# Substitutions in a nanobody directed at a bacterial CENP-V/GFA domain-containing protein

The starting design was a nanobody (VHH) that rested all three complementarity-determining regions (CDRs) against a bacterial CENP-V/GFA domain-containing protein. All structures and outcomes described here are predictions, and none was tested experimentally.

Target sequence: MIDKDNNQGQCSCGEIQYELTESPMFVHCCHCTWCQKETGSAFAINALIEAANIQLVKGYPEIIQTPTNSGAGQDIIRCPSCKTALWSNYGAAKKAVCFVRVGTLNNPSCCPPDIHIFTSTKQSWVPLDNSVPVMTEYYQRSKFWPDESIARYKHAINAELERNNE

Starting nanobody: QVQLVESGGGLVQAEGSLRLSCLVSGDSLEDYVLGWYRQAPGKQREFVARINVSDRTSYADSVRGRFTISKDNSKKTLYLQMGSLQPEDTAVYYCRLYGLFDYWGQGTQVTVSS

Numbering is sequential along each chain, not by an antibody scheme, and residues belong to the nanobody unless assigned to the target. CDR3 placed L100 in a pocket formed by target strand residues L48, V97 and F99 together with target R141. Y98 and CDR2 lay along the target's helical stretch from Y153 to L161, while E30 and D31 of CDR1 hydrogen-bonded to target Q140, S142 and Y153.

## Step 1: L100I

L100, which occupied the pocket and made a backbone hydrogen bond to target Y153, became isoleucine. The substitution was predicted to be neutral, and the starting design remained the running best. I100 kept the hydrogen bond and traded packing against target L48 for target W145 and Y153, suggesting that either aliphatic isomer fitted.

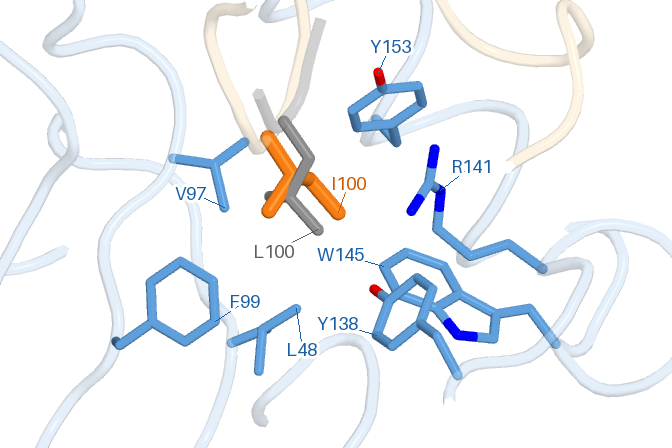
L100I (old side chain gray, new orange) with target residues in blue, including L48, V97, F99 and Y153. These views use one predicted model apiece and draw its polar contacts as dashes; the text goes by what most predictions agree on, which may be fewer bonds.

## Step 2: G99L and F101L

Leucine replaced two CDR3 residues: G99, which grazed target A93, Y153 and I157, and F101, which lay against target Y90 and Y138. The modelled interface deteriorated sharply, and the pair was discarded. No reliable binding mode emerged. There may have been no room for a side chain at position 99, although the lost aromatic ring could also have mattered.

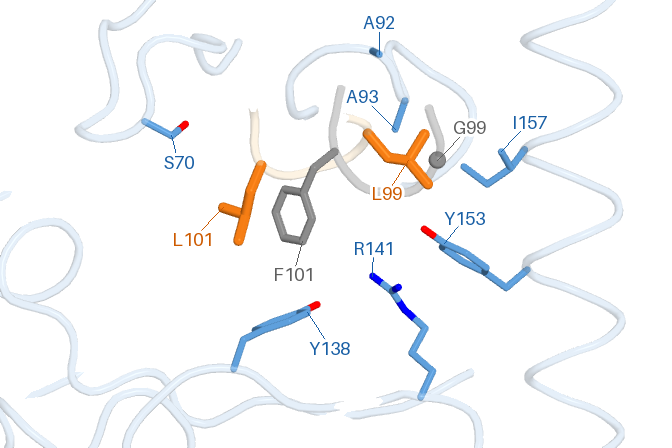
G99L and F101L with target A92, A93, Y138, Y153 and I157.

## Step 3: V53F and L100I

The pocket substitution L100I was combined with V53F in CDR2, where valine had touched target K154 and I157 and hydrogen-bonded through its backbone to target N158. The pair was predicted to be beneficial and became the running best.

F53 lay against target Y153 as well as K154 and I157, while I100 stayed in the pocket. D31 gained contacts with target R141, and Y98 with target E160, although CDR2's hydrogen bonds to target N158 and E30's to target S142 were lost. Since L100I alone had been neutral, the gain probably came from the phenyl ring covering more of the helix than valine could.

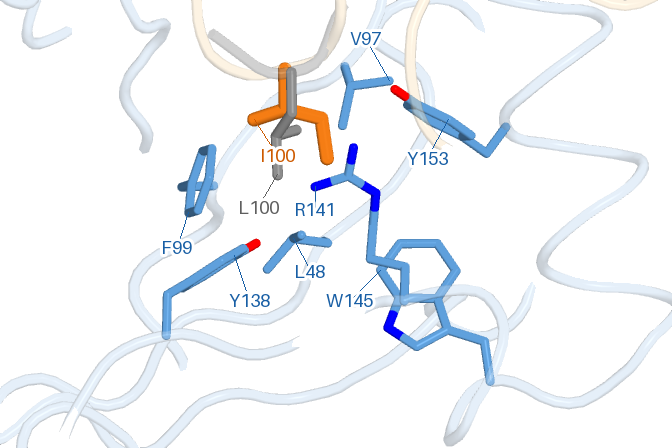
L100I with target V97, F99, R141 and Y153.

## Step 4: F53R and I100Y

F53, on the target helix, became arginine, and I100, against target V97, F99, R141 and Y153, became tyrosine. The combination was computed to be strongly unfavorable and was dropped. The nanobody had no well-defined placement, possibly because tyrosine crowded the pocket or because arginine was a poor substitute for the phenyl ring.

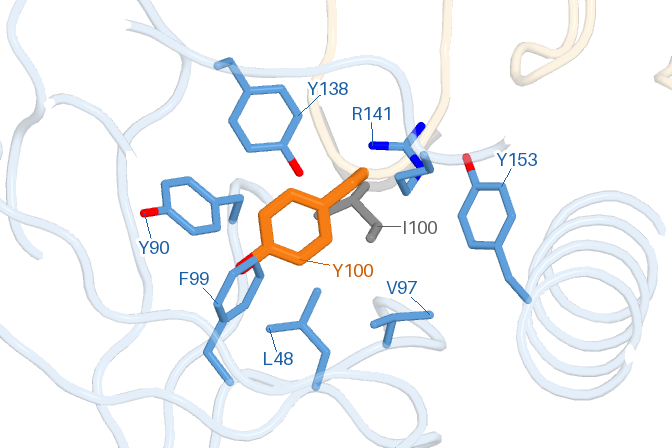
I100Y, overlaid on the earlier design's pose, with target L48, Y90, V97 and F99.

## Step 5: D31V and F53W

D31, which held target R141, S142 and Y153 through hydrogen bonds, became valine, while the helix-facing F53 became tryptophan. These substitutions were expected to reduce affinity greatly and were not kept. No dependable complex was obtained. Valine cannot accept side-chain hydrogen bonds, and the indole may have been too large, but the two effects were not separated.

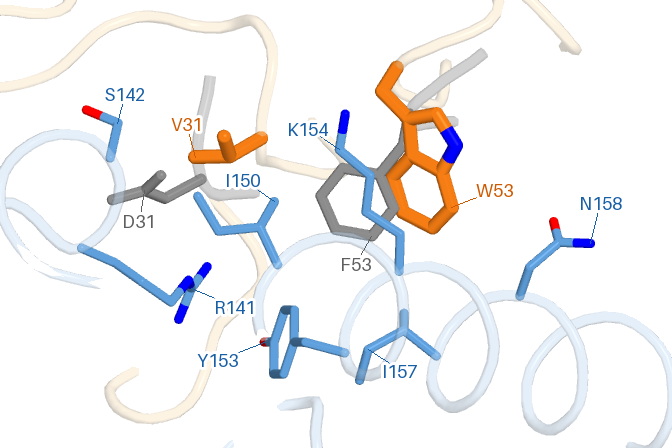
D31V and F53W with target R141, S142, Y153, K154 and I157.

## Step 6: F53P

Proline replaced the ring that covered target Y153, K154 and I157. This single substitution was predicted to be highly deleterious and was rejected. The binding mode became uncertain, plausibly because proline both removed the broad helix contact and constrained the CDR2 backbone.

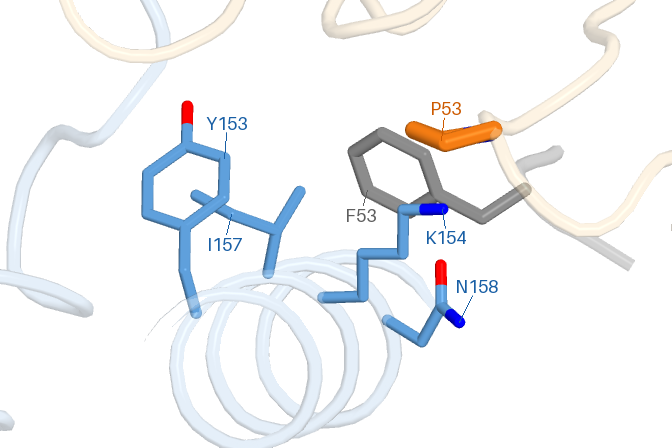
F53P with target Y153, K154, I157 and N158.

## Step 7: N52T and I100K

N52 of CDR2, in marginal contact with target N158, became threonine, and the pocket residue I100 became lysine. The modelled interface deteriorated severely, leaving the running best unchanged. The variant could not be placed reliably. Burying a positive charge beside target R141 was a likely cost, though N52T may have contributed.

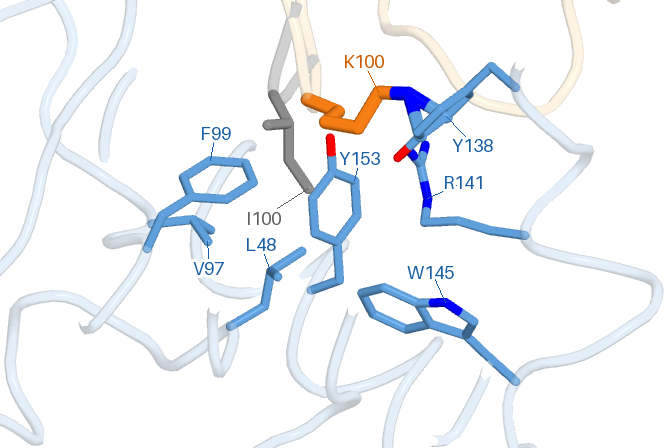
I100K with target V97, F99, R141 and W145.

## Step 8: D31S and V33R

In CDR1, serine replaced the hydrogen-bonding D31, and arginine replaced V33, which rested on target L161. The pair was predicted to be very harmful and was set aside. No convincing orientation was found. Serine may have been too short to sustain the aspartate's bonds, or arginine too bulky and polar beside a leucine.

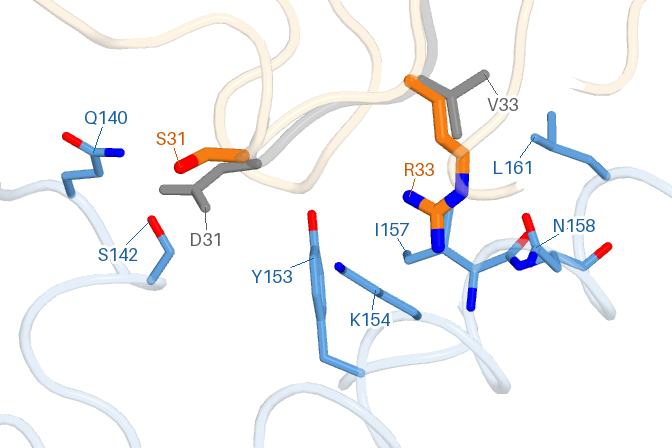
D31S and V33R, overlaid on the earlier design's pose, with target Q140, S142, Y153 and L161.

## Step 9: I100F

I100, lodged against target V97, F99, R141 and Y153, was changed to phenylalanine. The substitution was computed to be strongly unfavorable, so isoleucine stayed.

The ring reached target L48, Y138 and W145 but left target V97. Despite some new packing elsewhere, D31 lost its backbone hydrogen bond to target Y153, and Y98 lost contact with target I157 and E160. The larger residue apparently entered the pocket at the expense of neighboring interactions, so touching more of the target did not mean fitting it better.

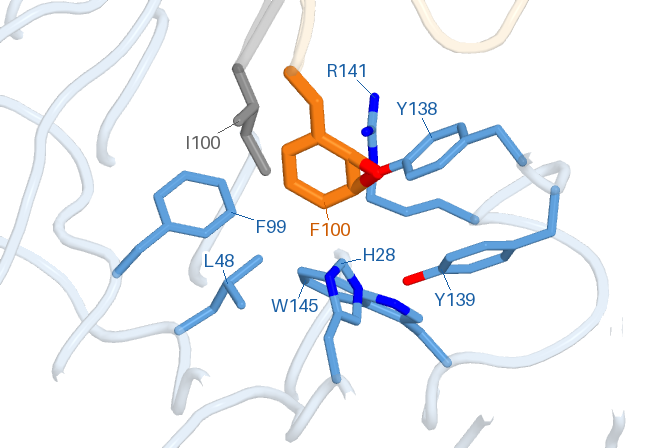
I100F with target L48, F99, Y138, R141 and W145.

## Step 10: D27N and D31Y

Two CDR1 aspartates changed: D27, which only brushed target Y139, became asparagine, and D31, bonded to target R141, S142 and Y153, became tyrosine. The variant was expected to lose much of its affinity and was discarded. It lacked a settled binding mode. Loss of the compact carboxylate at position 31 seemed the likelier cause, although neither substitution was examined alone.

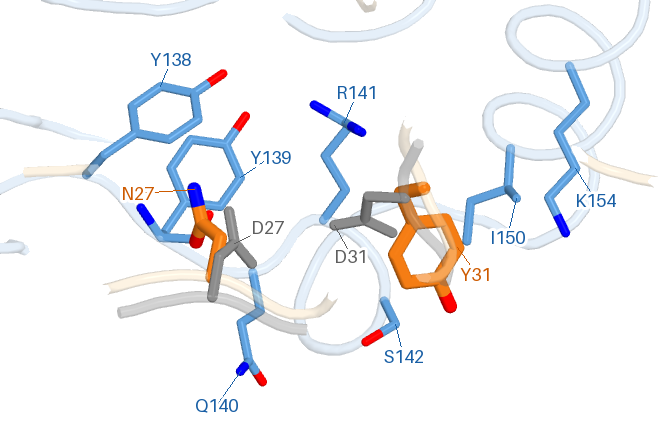
D27N and D31Y with target Y139, Q140, R141 and S142.

## Step 11: S54L

S54 of CDR2, which had no persistent target contact in the running best, became leucine. This was predicted to be highly deleterious, and serine was retained. L54 was no more engaged, while Y98 gained contacts with target A92 and lost target E160. These small shifts did not explain so large a decline.

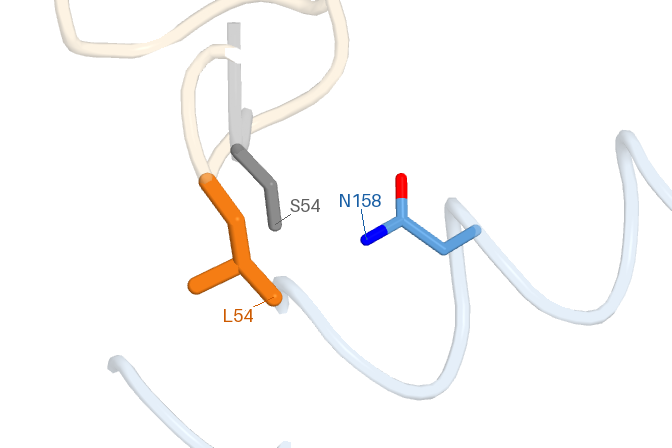
S54L with target N158.

## Step 12: N52H and F53K

Histidine replaced N52, at the fringe of target N158, and lysine replaced F53, over target Y153, K154 and I157. The pair was computed to be very unfavorable and was not carried forward. The complex was poorly defined. Lysine may have sacrificed aromatic packing while repelling target K154, and the histidine's share was unknown.

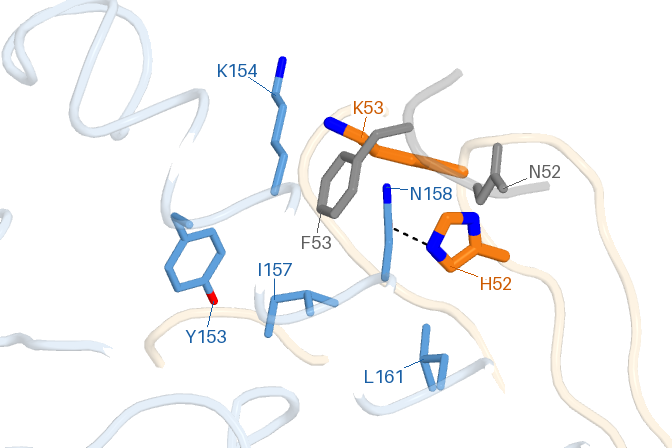
N52H and F53K with target Y153, K154, I157 and N158.

## Step 13: D31T and I100S

D31, the polar partner of target R141 and S142, became threonine, and I100 in the pocket became serine. The modelled interface deteriorated greatly, and the running best stood. No trustworthy placement resulted, perhaps because threonine weakened the hydrogen-bond network while the small, polar serine left the pocket underfilled.

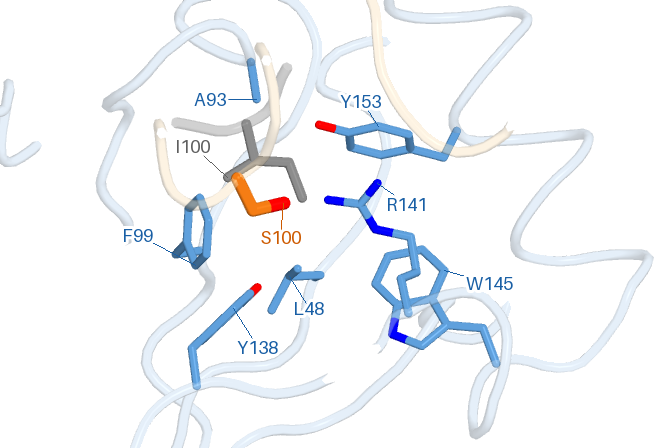
I100S with target L48, F99, R141 and Y153.

## Step 14: S54D

S54, still without a lasting target contact, became aspartate. The substitution was expected to enhance affinity and joined the running best.

D54 made no stable contact itself, but N52 gained a hydrogen bond to target N158. Given the result with leucine, this position appeared to prefer a small polar residue. Aspartate may have adjusted the loop or been attracted at a distance to target K154.

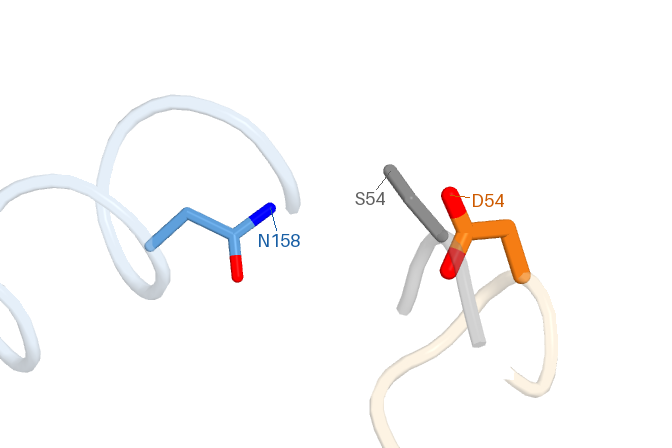
S54D with target N158.

## Step 15: R96E and F101I

In CDR3, glutamate replaced R96, which formed a salt bridge with target E166, and isoleucine replaced F101, which touched target Y90, F99 and Y138. The modelled interface improved, and both substitutions were carried forward.

E96 had no lasting partner, and I101 sat against target A72 and Y90. G99 gained a backbone hydrogen bond to target K94, I100 reached target Y90, and R50 replaced V33 against target L161. Y37 and R50 lost their hydrogen bonds to target E166. Better seating of CDR3 may have outweighed the release of that terminal, probably mobile, target residue, but neither substitution could be credited alone.

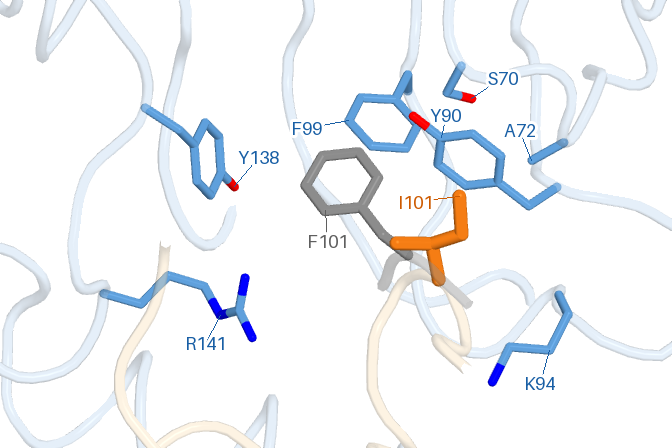
F101I with target A72, Y90, K94, F99 and Y138.

## Step 16: V33M and I100Q

V33, now only skimming target I157, N158 and L161, became methionine, and I100, against target Y90, V97, F99, R141 and Y153, became glutamine. The pair was predicted to be very harmful and was rejected. No clear binding mode remained. A polar amide was probably ill suited to the largely nonpolar pocket, although methionine could also have interfered.

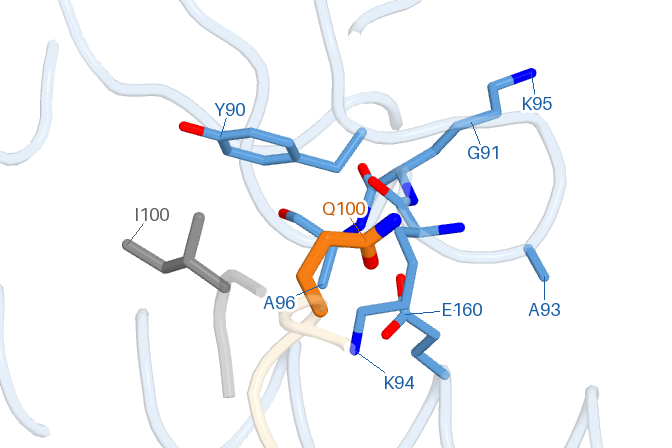
I100Q, overlaid on the earlier design's pose, with target Y90, G91, A93 and K94.

## Step 17: G99F and I100F

Phenylalanine replaced both G99, whose backbone bonded to target K94, and the pocket residue I100. The combination was computed to be highly unfavorable and was dropped. The nanobody's position was left uncertain. I100F had already fared poorly alone, and a second ring in place of glycine plausibly added crowding.

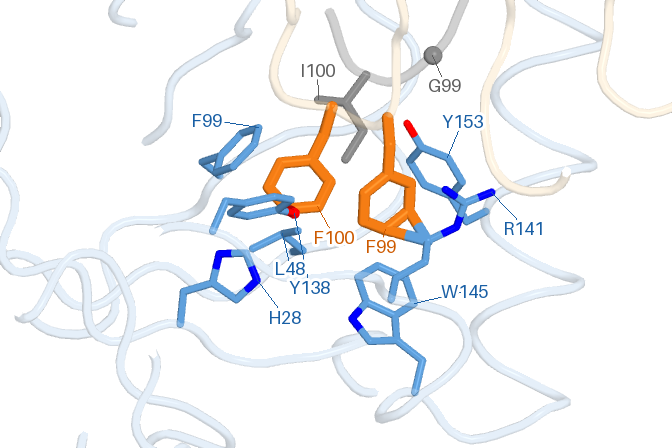
G99F and I100F with target L48, F99, Y138, W145 and Y153.

## The design carrying V53F, S54D, R96E, L100I and F101I

The best design overall came from step 15. Its predicted interface was well defined and far better than that of the starting design.

Final nanobody: QVQLVESGGGLVQAEGSLRLSCLVSGDSLEDYVLGWYRQAPGKQREFVARINFDDRTSYADSVRGRFTISKDNSKKTLYLQMGSLQPEDTAVYYCELYGIIDYWGQGTQVTVSS

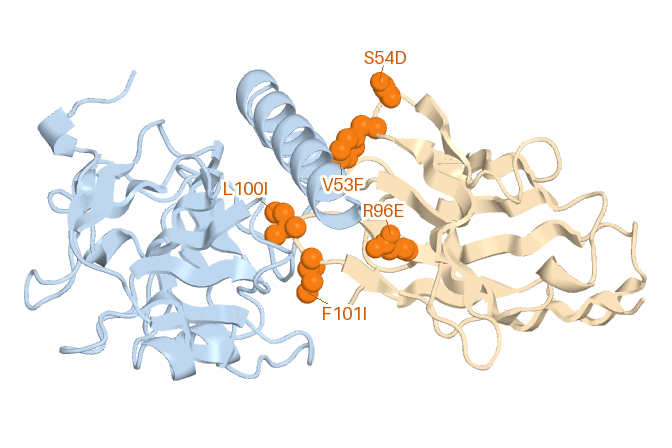
The final complex, with the target pale blue, the nanobody pale orange and the side chains that differ from the start as orange spheres.

The predictions favored a medium-sized aliphatic residue at position 100, in the pocket by target V97 and F99, and a phenyl ring at position 53, over target Y153, K154 and I157. They also favored keeping aspartate at 31 to hydrogen-bond with target R141 and S142, and glycine at 99, although both were only ever replaced alongside another residue.

Around this core, N52 bonded to target N158, Y98 lay along the helix and bonded to target E160 and N164, and D102 formed a salt bridge with target K94. Aspartate was preferred at 54, as was the pairing of E96 with I101, and contact with target E166 appeared dispensable.

The clearest things to avoid were phenylalanine at 100, proline at 53 and leucine at 54, each predicted to be very harmful alone. On the weaker evidence of paired substitutions, the predictions also disfavored polar or charged residues at 100, basic residues or tryptophan at 53, and larger side chains at 33 and 99.